# Designing an antibody Fv against a heavy metal-associated domain

The target is a heavy metal-associated domain protein from Bacteroidales, possibly just one domain of it.

Target sequence: MKTTTFSVEGMMCGGCAASVEKAALGVQGVQTAFASLDSHSLTVDYTPETASPEAIMEAVRLAGFECKL

Starting Fv, numbered sequentially along each chain: VH: EVQLVESGAEVKKPGASVKVSCKASGYTFTNHAMHWVRQAPGQRLEWMGWIDTYFGLTKYSQKFQDRVTITRDTSASTAYMELSSLRSEDTAIYYCARPSYYRSRGDVGSWSDYLAYWGQGTLVTVSS VL: QSALTQPASVSGSPGQSITISCTGTSSDDLSDRSVSWFQQHPGKAPKLMLYDDSKRASGVSSRFSGSKSGNTASLTISGLQAEDEADYYCSSSDDDGAFVFGGGTKLTVL

Predicted starting complex, target first:
Amino acid sequence: MKTTTFSVEGMMCGGCAASVEKAALGVQGVQTAFASLDSHSLTVDYTPETASPEAIMEAVRLAGFECKL
Amino acid sequence: EVQLVESGAEVKKPGASVKVSCKASGYTFTNHAMHWVRQAPGQRLEWMGWIDTYFGLTKYSQKFQDRVTITRDTSASTAYMELSSLRSEDTAIYYCARPSYYRSRGDVGSWSDYLAYWGQGTLVTVSS
Amino acid sequence: QSALTQPASVSGSPGQSITISCTGTSSDDLSDRSVSWFQQHPGKAPKLMLYDDSKRASGVSSRFSGSKSGNTASLTISGLQAEDEADYYCSSSDDDGAFVFGGGTKLTVL
Repeated sequence: MKTTTFSVEGMMCGGCAASVEKAALGVQGVQTAFASLDSHSLTVDYTPETASPEAIMEAVRLAGFECKL
Repeated sequence: EVQLVESGAEVKKPGASVKVSCKASGYTFTNHAMHWVRQAPGQRLEWMGWIDTYFGLTKYSQKFQDRVTITRDTSASTAYMELSSLRSEDTAIYYCARPSYYRSRGDVGSWSDYLAYWGQGTLVTVSS
Repeated sequence: QSALTQPASVSGSPGQSITISCTGTSSDDLSDRSVSWFQQHPGKAPKLMLYDDSKRASGVSSRFSGSKSGNTASLTISGLQAEDEADYYCSSSDDDGAFVFGGGTKLTVL
């Protein structure tokens, strides 16, 4: 189990934060996802053998947000 | 600290357009949405729309969607609301407002959005 | 669009407590949404008093309290003072960041 925090831009409401969390949780191997509007971040716990930071970032970008390590 | 300063009062004729500005300070402009709310004399507050200041994307109230345009200039930390085809019933005070967000600790509940900071208001008078 | 339902006016005497209700509609059901409350004196911008149903904004007197039960939110002002005479609005937001306001309540202090 690994924890990674991503920088996320474009979260402008509570519904946006929920969408970012949902996108990350949709990646196989992701266990938890917590978006913070205050720090413009997403913290993800995942199984590194199944999920990757790259897959998580791509899922968040497809949901319409800018996501970086 | 957080301040929203709007442009001065406007007097317009029916059929004209008005563009109100809202200059933000005391925070990173692209970290929060900007909303516009109006209030006709003696009337309730009416939400008009908001802009995602980072991407420039907008959402409008259905009542105003065909006449309102919300924009921003990130280099000036300024949002704008333009209302076209003005009528006498558009006479109102126009406010910009910035949300704050809250999420209970230890709770998986949804975020609470609320309009924490308001501009001083811009009176737009539409008369013939 | 539809406003949240508030009484048009309430009144009370100095020192009394009053409560202002805010009821959602079918499209703006408050049971799953947080409510904020604003005070507005004549000629002034609205001032945030409460958010997330019951949390006081910075600098707001503990005389102001809020609650929500099902589809109805309430603002209670205890120890009523002359300066509390103002208009009060409730508000909530949807999942797309849009807001709706109540119709407003004029509080008169007699």

All structures and effects described here are computed predictions, not measurements.

## VH positions 111 and 52

VH W111E is predicted to reduce target engagement relative to the starting design. In CDR-H3, the tryptophan lies against target G14, A17, S36 and L37. Glutamate keeps A17 and L37 and forms hydrogen bonds involving the G14 and L37 backbones, but these probably cannot replace a broad ring covering small and nonpolar residues.

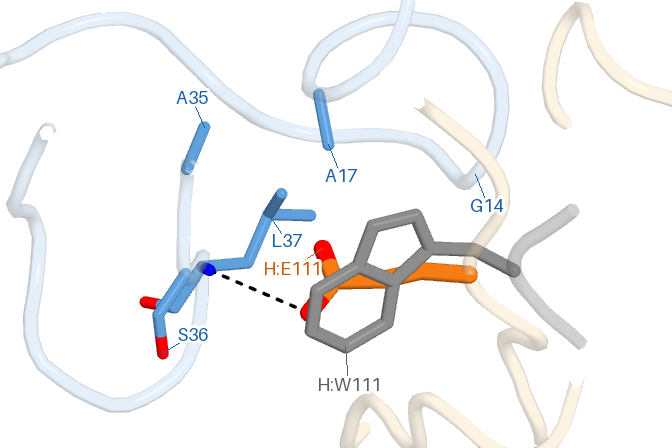
VH W111E near target G14, A17, S36 and L37, with the old side chain gray, the new one orange and target residues blue. Dashes in these pictures mark polar contacts in a single prediction; the text counts only contacts that most of the models share.

For VH D52N, the computed call is favorable, and this mutant becomes the running best. The CDR-H2 aspartate only rests against target M12. Asparagine keeps that contact and adds a hydrogen bond to the target G10 backbone, while VH Y54 also reaches G10. The amide likely suits this spot because it can donate a hydrogen bond and places no charge beside the methionine.

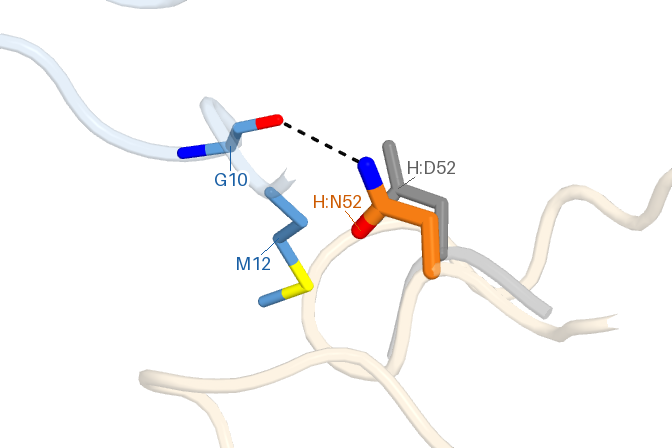
VH D52N beside target G10 and M12.

If VH W111E is introduced on top of N52, the predicted verdict is impairment. Here the tryptophan spans target A17, F34, S36, L37 and D38 and hydrogen-bonds to the A35 backbone. Glutamate retains only L37, leaving most of that patch uncovered.

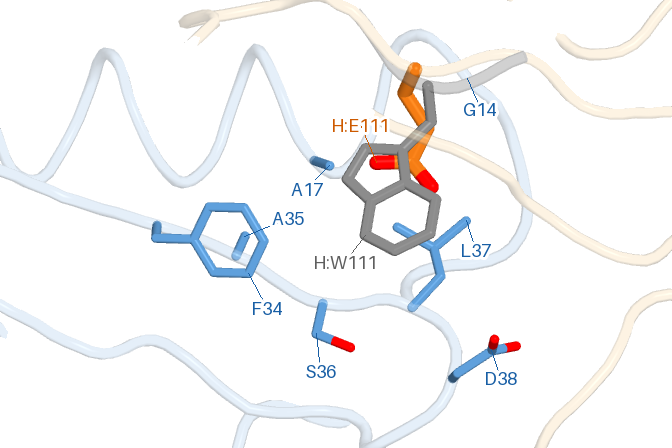
VH W111E with target A17 and F34 through D38.

## CDR-H1 and the loops around target M12

The VH N31H/R103Q mutant's engagement likely remains steady, so the running best stands. In CDR-H1, histidine reproduces the asparagine's packing and hydrogen bond with target H40. In CDR-H3, glutamine still touches target F34 but gives up the arginine's salt bridge to E21. That bridge may be dispensable, although the two substitutions could also be offsetting each other.

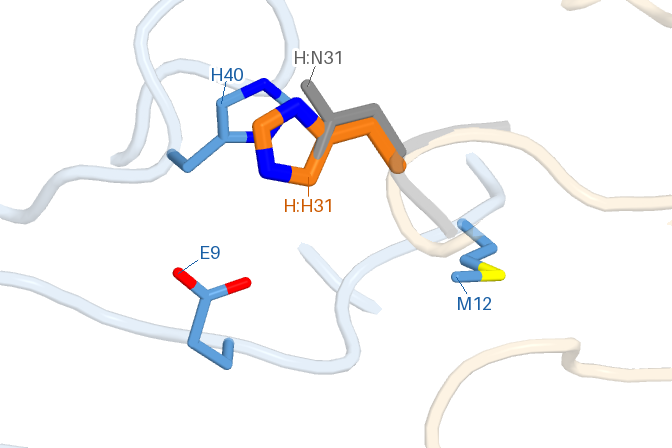
VH N31H near target E9, M12 and H40.

VH Y54F/Y101G is expected to weaken binding sharply. Phenylalanine at 54 still lies against target E9, G10 and E66, but has no hydroxyl to bond with E66. Glycine at 101, in CDR-H3, only grazes L37 and D38, whereas tyrosine packed against M12 and L37 and bonded to the M12 backbone. VH W111 also loses its bond to A35. Deleting a whole ring looks costly, but the pair cannot tell us each substitution's share.

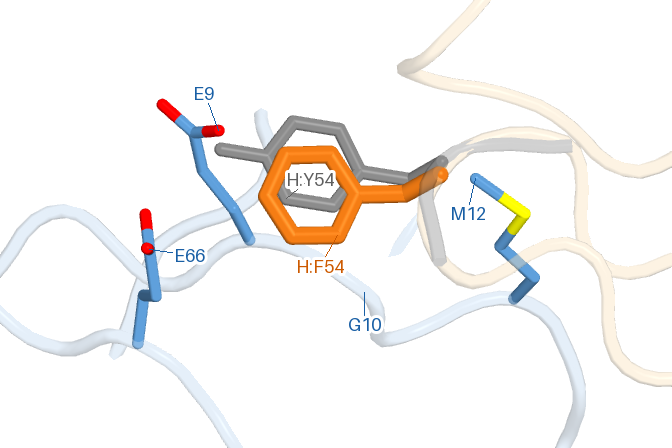
VH Y54F among target E9, G10, M12 and E66.

For VH Y101S, predicted affinity declines. Serine still touches target L37 but cannot reach M12. VH W111 loses its S36 contact and its bond to the A35 backbone, which VH R103 picks up. This suggests that the tyrosine both fills space and helps seat the rest of CDR-H3.

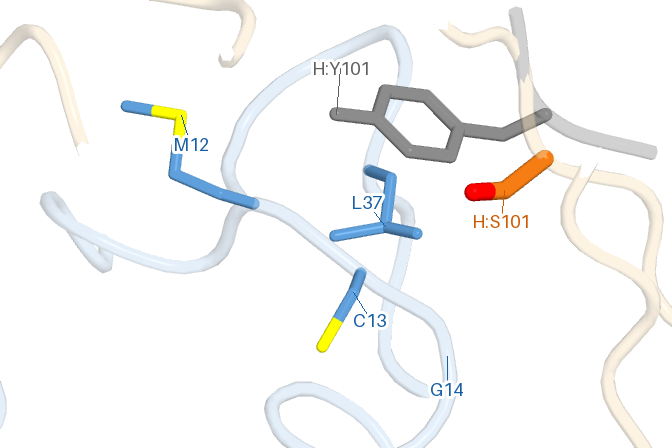
VH Y101S near target M12, C13, G14 and L37.

The modelled effect of VH A33W is a large drop in engagement. This CDR-H1 alanine sits against target M12, as do VH W50 and N52. With tryptophan, the complex cannot be placed reliably, so there are no new contacts to interpret. Most likely the ring takes up room that the methionine needs.

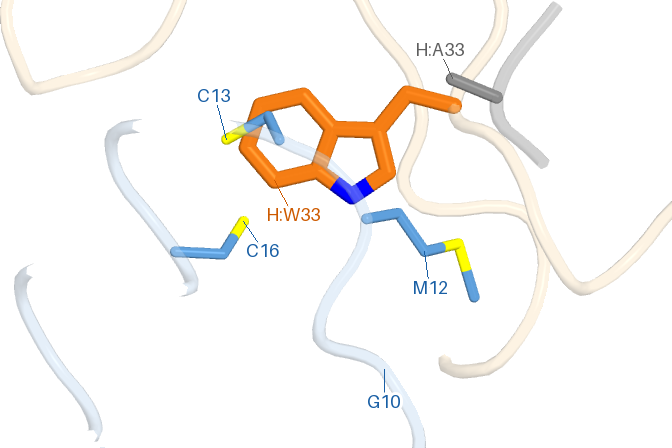
VH A33W with target G10, M12, C13 and C16.

The computed call on VH N31P is strongly unfavorable. Proline still touches target H40 but cannot make the hydrogen bond that both asparagine and histidine provided, and its rigid backbone may distort CDR-H1. CDR-H3 changes too: VH V108 and G109 gain contacts with target E21, while VH W111 loses its bond to A35.

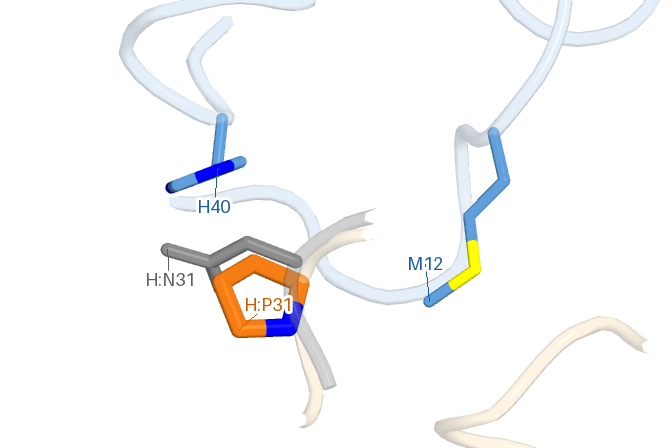
VH N31P beside target M12 and H40.

With VH T53L, the predicted verdict is impairment. The CDR-H2 threonine only brushes target M12, and leucine makes no consistent contact at all. VH A33 also loses its hold on M12, so the larger side chain may be disturbing the loops around the methionine.

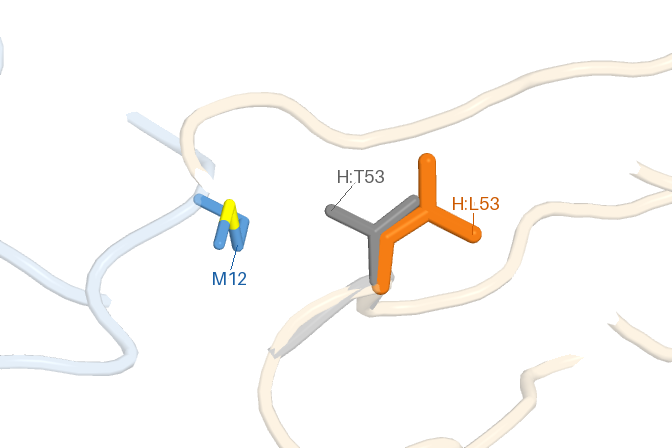
VH T53L near target M12.

## CDR-H3 along target C13 and F34 to D38

The VH D113L mutant's engagement likely intensifies, making it the running best, now carrying D52N/D113L. Aspartate packed against target C13 and bonded to the G14 backbone, whereas leucine only lightly touches M12, C13, G14 and L37. VH Y101 also loses its packing and hydrogen bond with M12. The contacts do not explain the gain. One possibility is that holding a carboxylate against this uncharged surface cost more than its hydrogen bond returned.

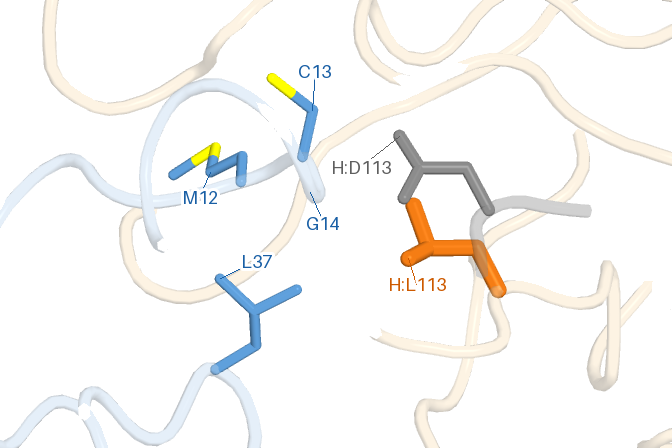
VH D113L near target M12, C13, G14 and L37.

On this background, VH W111E is expected to weaken binding. Glutamate hydrogen-bonds to target S36 and the backbones of L37 and D38, and VH L113 settles against L37. However, the tryptophan's packing on F34 and D38 and its bond to A35 are gone. Added polar contacts again seem a poor trade for the ring, particularly with an acidic side chain close to D38.

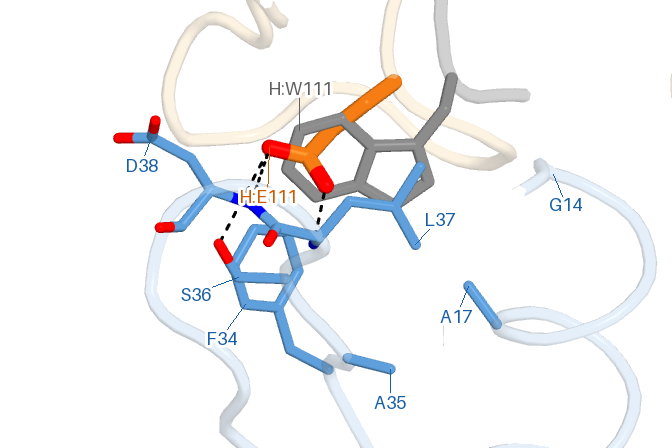
VH W111E with target G14, A17 and F34 through D38.

For VH N31R/W111E, predicted affinity falls steeply. Arginine at 31 gains a salt bridge to target E9 and still touches H40, but no longer hydrogen-bonds to it. Glutamate at 111 keeps S36 and L37 and bonds to the L37 backbone, losing F34, D38 and the A35 bond, which passes to VH R103. W111E is already unfavorable alone, and the new salt bridge does not rescue it.

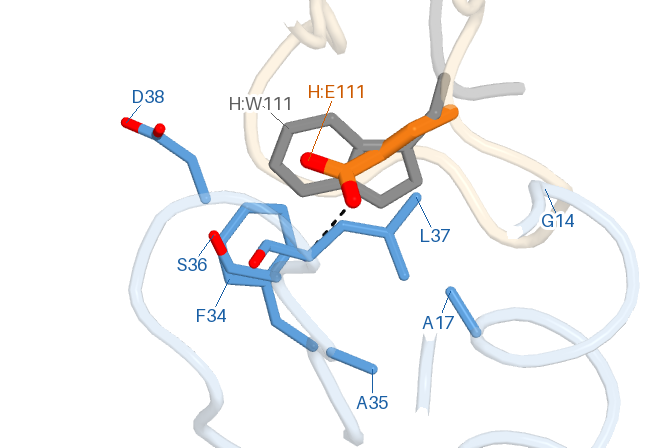
VH W111E, from the N31R/W111E mutant, near target F34 through D38.

## CDR-H2 and CDR-H3 on either side of target M12

Modelled engagement is greatly reduced by VH N52V. Valine still packs against target M12 but cannot bond to the G10 backbone. VH F55 loses target F65, although VH Y101 regains M12. Both aspartate and valine lack the G10 bond and fare worse than asparagine, which points to the amide itself being valuable, beyond simply being uncharged.

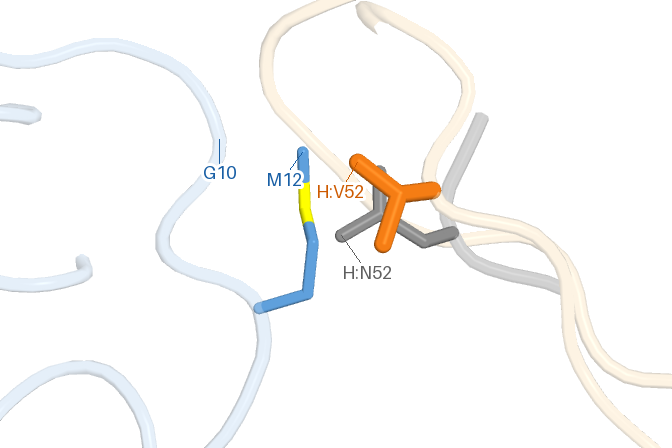
VH N52V beside target G10 and M12.

VH F55Y/S104D receives a favorable computed call, and both substitutions join the running best. Tyrosine at 55 keeps the phenylalanine's contacts with target G10 and F65, adds packing on E9, and hydrogen-bonds to the backbones of E9 and E66. Neither serine nor aspartate at 104, in CDR-H3, contacts the target consistently. The new hydroxyl is the more visible explanation, but neither substitution is tested alone.

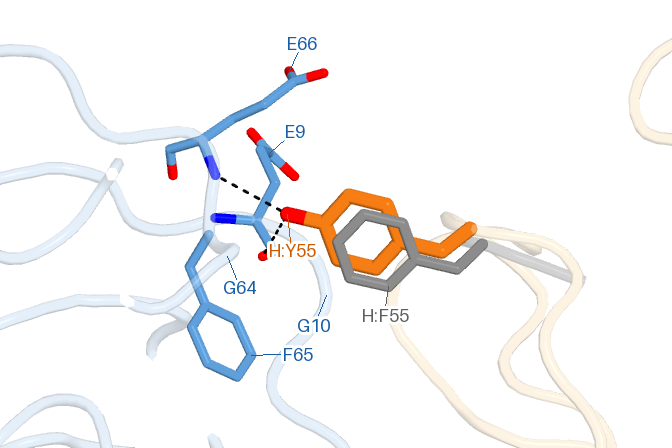
VH F55Y among target E9, G10, G64, F65 and E66.

If VH Y54R/W111K is introduced, the predicted verdict is severe impairment. It removes one ring from target E9, G10 and E66 and another from the F34 to D38 stretch. Positive charges might seem a natural match for those acidic residues, yet the mutant yields no trustworthy bound structure. The loss cannot be assigned to either position.

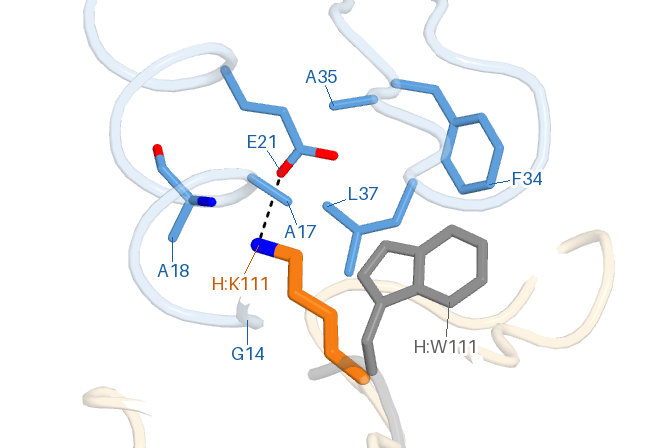
VH W111K, from the Y54R/W111K mutant, with target A17, E21, F34, A35 and L37.

The VH Y101L mutant's engagement likely fades, and by a wide margin. The tyrosine now lies against target L37 and D38. Leucine keeps only L37, and VH N31 loses its hydrogen bond to H40. Nonpolar bulk alone appears insufficient here, perhaps because it lacks the ring's flat shape and reach.

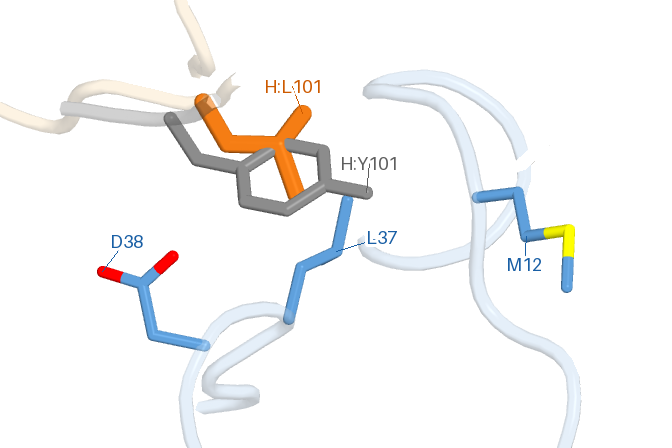
VH Y101L near target M12, L37 and D38.

VH Y101R is expected to weaken binding greatly. Arginine is long enough to replace the tyrosine and could in principle pair with target D38, but no dependable binding arrangement emerges. Together with serine and leucine, this suggests that the site prefers an aromatic ring.

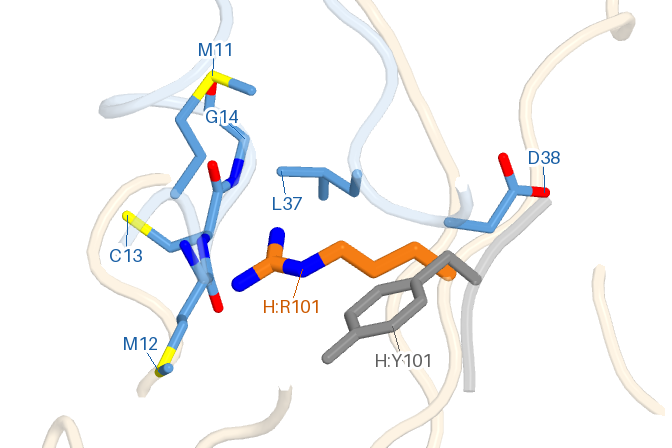
VH Y101R, laid onto the earlier design's pose, near target M12, C13, L37 and D38.

## What this target wants from a binder

The best design overall carries VH D52N/F55Y/S104D/D113L. It is predicted to bind far better than the start, with a confidently modelled interface.

Final design: VH: EVQLVESGAEVKKPGASVKVSCKASGYTFTNHAMHWVRQAPGQRLEWMGWINTYYGLTKYSQKFQDRVTITRDTSASTAYMELSSLRSEDTAIYYCARPSYYRDRGDVGSWSLYLAYWGQGTLVTVSS VL: QSALTQPASVSGSPGQSITISCTGTSSDDLSDRSVSWFQQHPGKAPKLMLYDDSKRASGVSSRFSGSKSGNTASLTISGLQAEDEADYYCSSSDDDGAFVFGGGTKLTVL

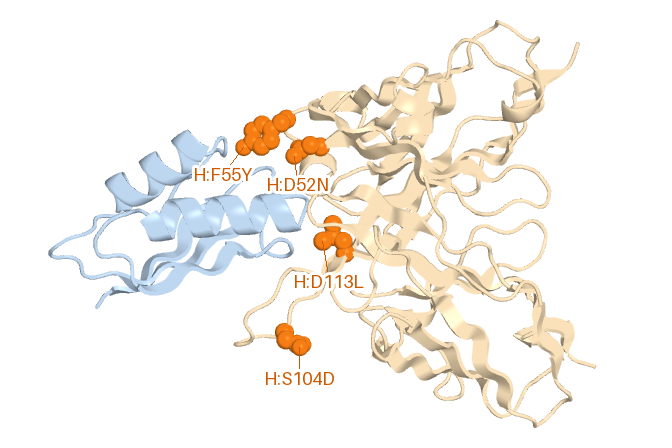
The whole final complex, with the target pale blue, the binder pale orange and side chains that differ from the start as orange spheres.

The predictions favor an interface carried almost entirely by VH, with VL D95 adding a backbone hydrogen bond to target G15. Around target M12, they favor a small residue at VH 33, threonine over leucine at VH 53, and asparagine at VH 52 to bond with the G10 backbone. VH W50, never varied here, also packs against the methionine.

Aromatic rings cover the surfaces on either side. VH W111 and Y101 lie along target F34 to D38, and every replacement tried for them lowers predicted binding. VH Y54 and Y55 combine packing with hydrogen bonds around target E9 and E66, although neither is tested in isolation. VH 31 appears to need a hydrogen-bonding side chain for target H40, and VH 113 does better with leucine than aspartate. The value of the VH R103 salt bridge and of VH D104 remains unsettled.

The predictions argue against crowding target M12, putting proline at VH 31, or trading aromatic rings for small, aliphatic or charged side chains, even where a nearby acidic residue makes a salt bridge look tempting.